Q: The target is a SiaC family regulatory phosphoprotein domain-containing protein from Bacteroidota.

Its sequence is: MEVLKLKGTNVSPEVKFDHIAMTFDISGYSRPENVRDFYLPILKWLEQFVVELSTNRPSISKPIAFNFRLIYFNSSSAKFIFDMITHINAIHAIKFPVMVNWYYDEDDEELKEAGEELSEMADFSFSYYEVKKAK

The starting nanobody, numbered sequentially along its chain, is: DVQLVESGGGLVQAGGSLRLSCAASGFTFSTNFVYWGRQAPGKGREWVSDILRLLGLTYYASSVKGRFTISRDNAKNTLYLQMNNLKPEDTALYYCVKEPANPFDKEGNVWGQGTQVTVSS

Backbone model:
Amino acid sequence: MEVLKLKGTNVSPEVKFDHIAMTFDISGYSRPENVRDFYLPILKWLEQFVVELSTNRPSISKPIAFNFRLIYFNSSSAKFIFDMITHINAIHAIKFPVMVNWYYDEDDEELKEAGEELSEMADFSFSYYEVKKAK
Amino acid sequence: DVQLVESGGGLVQAGGSLRLSCAASGFTFSTNFVYWGRQAPGKGREWVSDILRLLGLTYYASSVKGRFTISRDNAKNTLYLQMNNLKPEDTALYYCVKEPANPFDKEGNVWGQGTQVTVSS
């Protein structure tokens, strides 16, 4: 499998899922016109990653951390983000330590609450990080 | 060596049902991504439905959601599309597509020959 690298736009997140460096970041705005075309390949990449972990059983010294640095996402994106969390939970189910780091701007209670709601479907805890506004 | 063979198409009246099959050889559905597409006369190819291989999550084009159901049988290495409440607009050549391991590499897709579905009004 190859490293997943998607350049961000004003309507779609930047995605950098590097299974070699073990760094996993999604950031920016999510309101793509064709949400299926954007997210299905990402979900398929995550499924292949789960299969690779299950097959190769590499030694992992640190939790596999997924960083969600989303500024905004619409309801159609939310369905796919939920499905992404389901796939990350599959890593936990095959006995690899995994975590989600959920970033939210200091005044964005709705974004923090969205992360908390998503965490209810996971068998692992999210960590929440408040981002201070730049002046 | 990799083959996809669709079957189950035919002529059906509006409101009717058909069940399509896509039999695979040279690979397994448990380790590969395969989806349903269609091509209406004089139109481009349209994605119809996908099923994820690990968790089995299903996705549908808005034009077929609620009427079509994708499923698979890993033991028979076969993908299915149950089509209910068919409309004349569903008339198309239906085919399954095997995607490469890199889901962003559209050039590596392997296409079935397709099965014709014709819905009369």

A: Every structure and binding outcome discussed here is a computational prediction, not a measurement.

Q: The first mutant has isoleucine in place of the binder's Phe29, a CDR1 residue with no steady target contact. What happens?

A: The modelled interface is essentially unchanged, so the starting design remains the current lead. Ile29 makes no lasting contact either, which probably explains why exchanging these hydrophobic residues matters little.

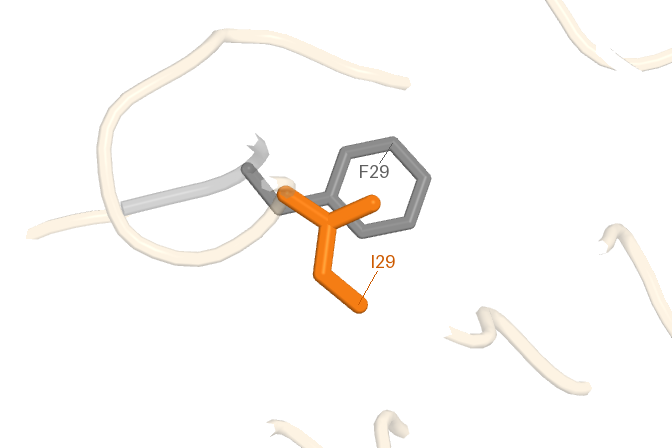
Isoleucine in place of Phe29, with the old side chain gray and the new one orange; target residues, blue in close-ups, are too distant to appear. The close-ups each come from a single predicted structure, whose polar contacts are dashed; only those that persist from model to model count as bonds in the text.

Q: In CDR2, Tyr59 rests against the target's Leu40 and Phe80 and hydrogen-bonds to its Asp83. What about arginine in its place?

A: That is predicted to destabilize the complex severely, and no reliable pose emerges. Arginine could in principle pair with Asp83, but probably cannot replace an aromatic ring against two hydrophobic residues.

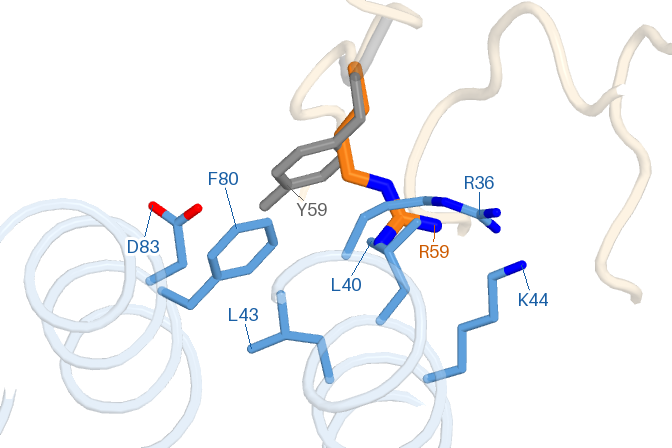
Arginine in place of Tyr59, overlaid on the lead's pose near target Leu40, Phe80 and Asp83.

Q: The binder's Asp50, also in CDR2, forms a salt bridge with the target's Lys44. How does isoleucine fare there?

A: This mutant is a far poorer predicted binder, with no dependable placement on the target. Isoleucine presumably leaves the positive charge of Lys44 short of a partner.

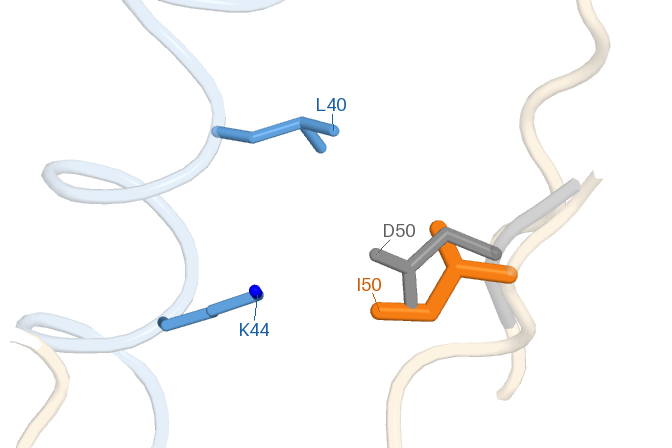
Isoleucine in place of Asp50, with target Leu40 and Lys44.

Q: And serine in place of Asp50, putting a small polar group opposite that lysine?

A: The modelled interface deteriorates. The nanobody adopts a different pose, in which Ser50 touches the target's Ala93 and hydrogen-bonds to its backbone. Both substitutions suggest that the original pose depends on a negative charge here.

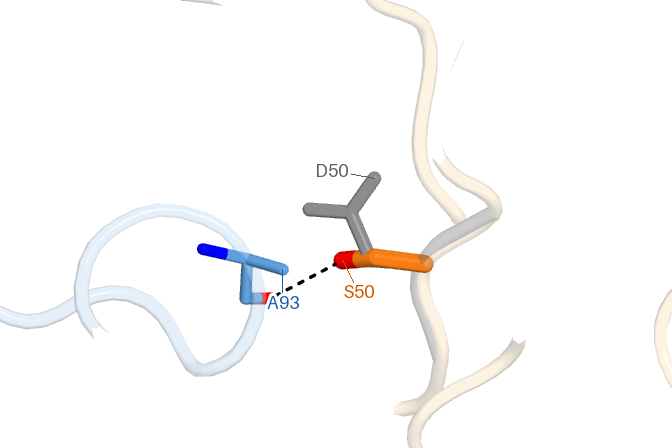
Serine in place of Asp50, with the lead overlaid on the mutant's pose near target Ala93.

Q: Leu52 in CDR2 lies against the target's Leu43, Lys44 and Glu47. What does aspartate do in its place?

A: By the model, the nanobody becomes much less likely to bind, and its position is uncertain. Lysine and glutamate have hydrocarbon stems that leucine can cover. Aspartate likely loses that packing and is repelled by Glu47.

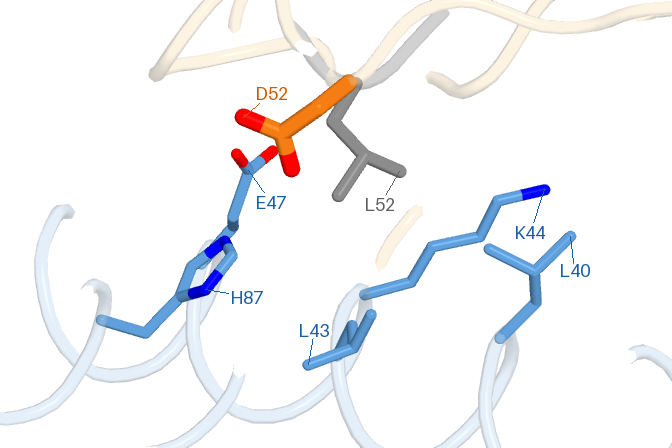
Aspartate in place of Leu52, overlaid on the lead's pose near target Leu43, Lys44 and Glu47.

Q: In the same loop, Leu54 touches the target's Glu47 and Val50, and its backbone hydrogen-bonds to Glu47. What if it becomes aspartate?

A: The modelled interface deteriorates sharply, leaving no trustworthy pose. A carboxylate is probably a poor neighbor for both the nonpolar valine and the acidic glutamate.

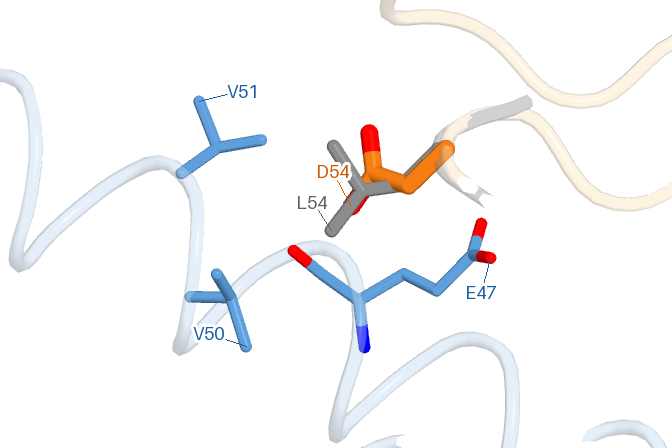
Aspartate in place of Leu54, overlaid on the lead's pose near target Glu47, Val50 and Val51.

Q: Phe33 in CDR1 leans on the target's Lys44 and Glu47. How about lysine in place of that ring?

A: The result is a much poorer predicted binder whose pose is unresolved. Any attraction to Glu47 seems outweighed by losing a broad packing surface and bringing a like charge near Lys44.

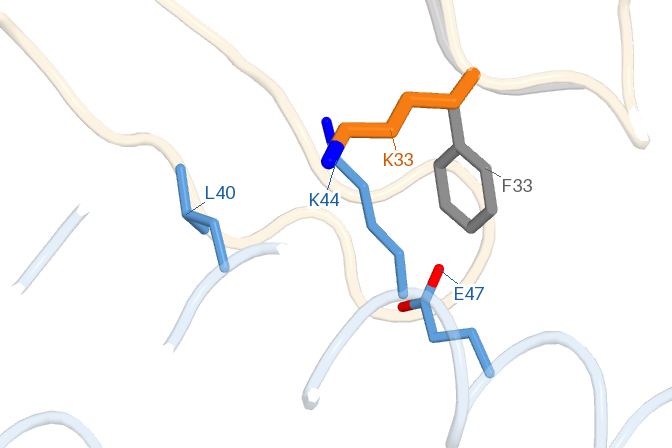
Lysine in place of Phe33, overlaid on the lead's pose near target Leu40, Lys44 and Glu47.

Q: In CDR3, Asn102 hydrogen-bonds to the target's Glu2. What follows from arginine in its place?

A: Binding is far less likely, by the model, and no convincing arrangement appears. The contacts do not explain this, since arginine could pair with glutamate. Its bulk may not fit, or asparagine may support the loop's shape.

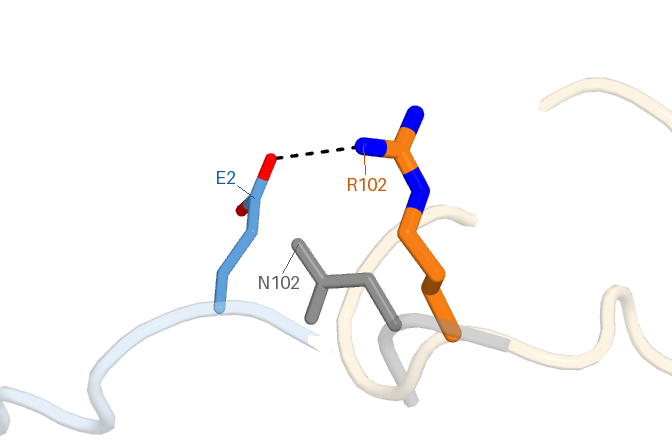
Arginine in place of Asn102, with target Glu2.

Q: Back at the binder's Tyr59, which meets the target's Leu40, Phe80 and Asp83, what does valine do?

A: Valine is predicted to destabilize the complex greatly, with no clear pose. Hydrophobicity alone appears insufficient, as valine has neither tyrosine's reach nor a hydroxyl for Asp83.

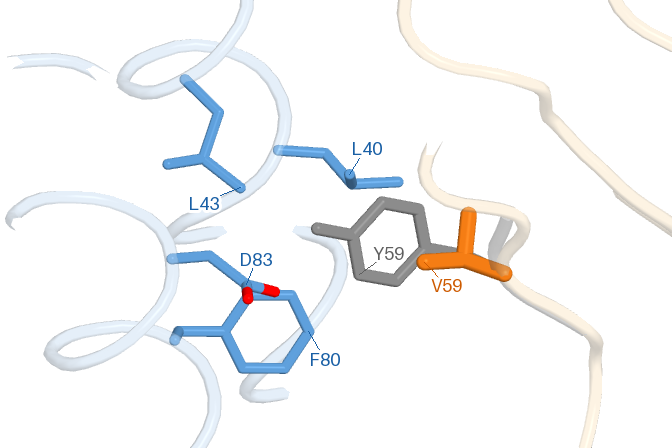
Valine in place of Tyr59, overlaid on the lead's pose near target Leu40, Phe80 and Asp83.

Q: What about lysine in place of Leu52, the binder residue covering the target's Leu43, Lys44 and Glu47?

A: The modelled interface deteriorates badly, and the nanobody cannot be placed with confidence. With both charges disfavored, this position seems to need nonpolar packing despite its charged neighbors.

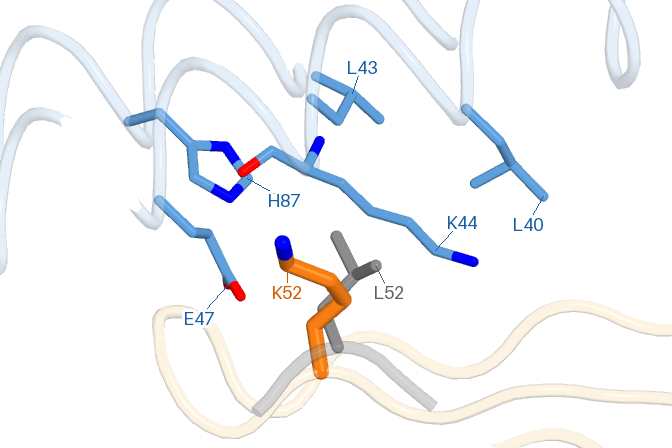
Lysine in place of Leu52, overlaid on the lead's pose near target Leu43, Lys44 and Glu47.

Q: Arg53 in CDR2 hydrogen-bonds to the target's Gln48 and, through its backbone, to Glu47. What happens with glycine there?

A: This mutant is much less likely to bind, by the model, and lacks a reliable pose. Glycine removes the side chain, but its flexibility may matter more, loosening the stretch of backbone that holds Glu47.

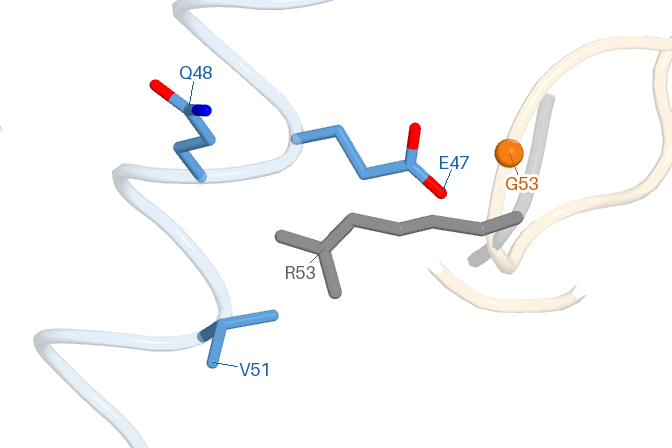
Glycine in place of Arg53, with target Glu47, Gln48 and Val51.

Q: And aspartate in place of the binder's Tyr59, facing the target's Leu40, Phe80 and Asp83?

A: It gives a far poorer predicted binder with no settled placement. Aspartate probably gives up the hydrophobic packing while repelling Asp83. All three replacements point to a need for tyrosine's combination of ring and hydroxyl.

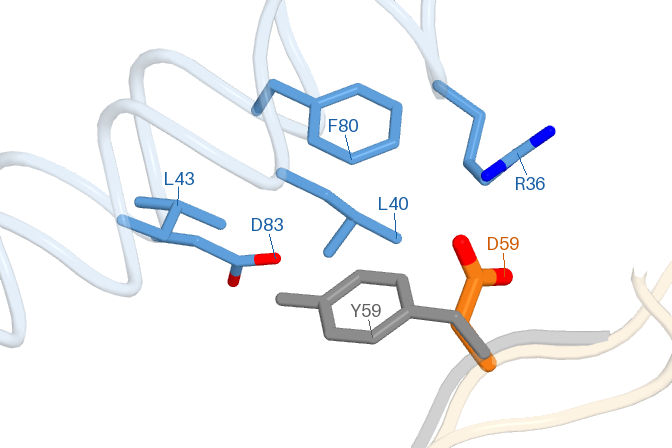
Aspartate in place of Tyr59, overlaid on the lead's pose near target Leu40, Phe80 and Asp83.

Q: Ala101 in CDR3 has no consistent contact with the target. How does proline fare in its place?

A: The modelled interface improves, and this mutant replaces the starting design as the current lead. Pro101 has no consistent contact either, so the effect seems indirect. Proline restricts the backbone and may favor a loop shape that suits the target.

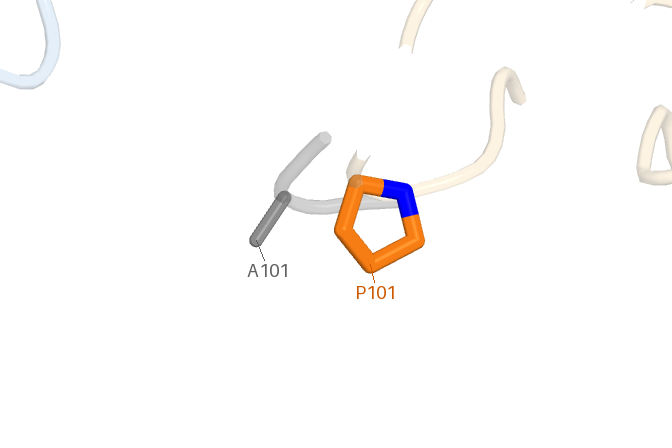
Proline in place of Ala101, with no target residue close enough to draw.

Q: On that background, what about phenylalanine in place of Leu57, a CDR2 residue touching the target's Asp83?

A: Predicted binding is about the same, so the current lead keeps leucine. Phe57 reaches the target's Thr86 and His87 as well as Asp83, showing that added contact need not bring a gain.

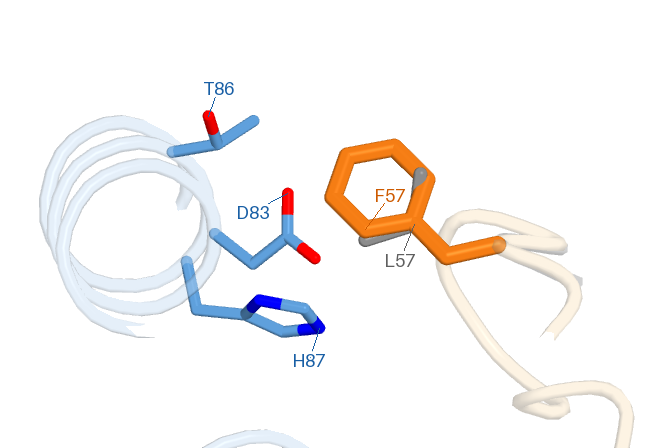
Phenylalanine in place of Leu57, with target Asp83, Thr86 and His87.

Q: Thr31 in CDR1 makes no lasting target contact. What does aspartate do there?

A: This mutant is a better predicted binder and becomes the current lead, carrying Asp31 alongside Pro101. Asp31 gains no steady partner, so the contacts leave the result unexplained. A longer-range electrostatic effect is one possibility.

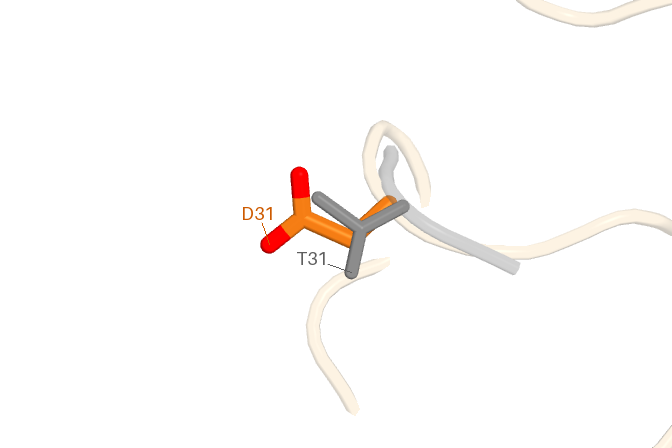
Aspartate in place of Thr31, with no target residue near enough to show.

Q: Pro100 in CDR3 also has no steady hold on the target. What comes of glycine in its place?

A: The substitution is predicted to stabilize the complex and joins the other two in the current lead. Gly100 itself makes no regular contact, but the backbone of Pro101 now hydrogen-bonds to the target's Gln48, while the binder's Arg53 loses its bond to that residue. Glycine may let CDR3 settle into a more suitable shape.

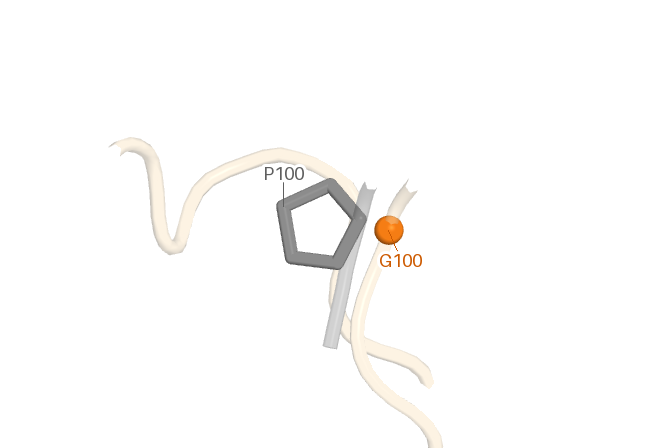
Glycine in place of Pro100, with no target residue close enough to appear.

Q: The binder's Arg53 now has only its backbone bond to the target's Glu47. What about leucine in its place?

A: The modelled interface holds about level, and the current lead retains arginine. Leu53 keeps the same backbone bond. Taken with the glycine mutant here, this suggests that backbone shape matters more than charge, although the two substitutions sit in different backgrounds.

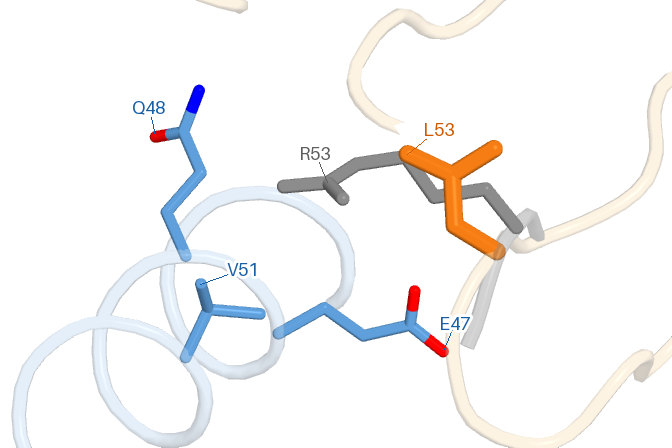
Leucine in place of Arg53, with target Glu47, Gln48 and Val51.

Q: Which design is best overall?

A: It has aspartate in place of Thr31, glycine in place of Pro100 and proline in place of Ala101. It is a far better predicted binder than the start, with a confidently modelled interface.

Its sequence is: DVQLVESGGGLVQAGGSLRLSCAASGFTFSDNFVYWGRQAPGKGREWVSDILRLLGLTYYASSVKGRFTISRDNAKNTLYLQMNNLKPEDTALYYCVKEGPNPFDKEGNVWGQGTQVTVSS

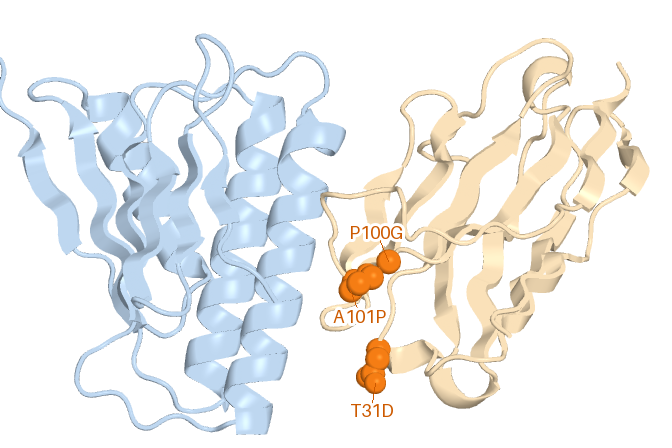
The whole final complex, with the target pale blue, the binder pale orange and the side chains that differ from the start as orange spheres.

Q: What does this target want from a binder?

A: The predictions favor nonpolar packing across a mostly helical site, with a few well-placed polar partners. The target's Lys44 takes salt bridges from the binder's acidic Asp50 and Glu99, while aromatic Phe33 and aliphatic Leu52 cover both that lysine and the target's Glu47. The backbone of binder residues 53 to 55 hydrogen-bonds to Glu47, with Leu54 also resting on the target's Val50 and Val51. Tyrosine is favored at binder position 59, against the target's Leu40, Phe80 and Asp83.

The binder's Trp47, Pro103 and Phe104 add packing around the target's Leu40 and Pro41, though no mutant tests them. Asparagine is favored over arginine at binder position 102, even though its bond to the target's Glu2 is absent from the final model.

The predictions argue against removing the acid at binder position 50, putting glycine at 53, shortening Tyr59, or introducing the charged residues tried at 33, 52, 54 and 59. They favor preserving that core and adjusting loop residues that begin without steady contacts, with aspartate at 31 and a glycine-proline pair at 100 and 101.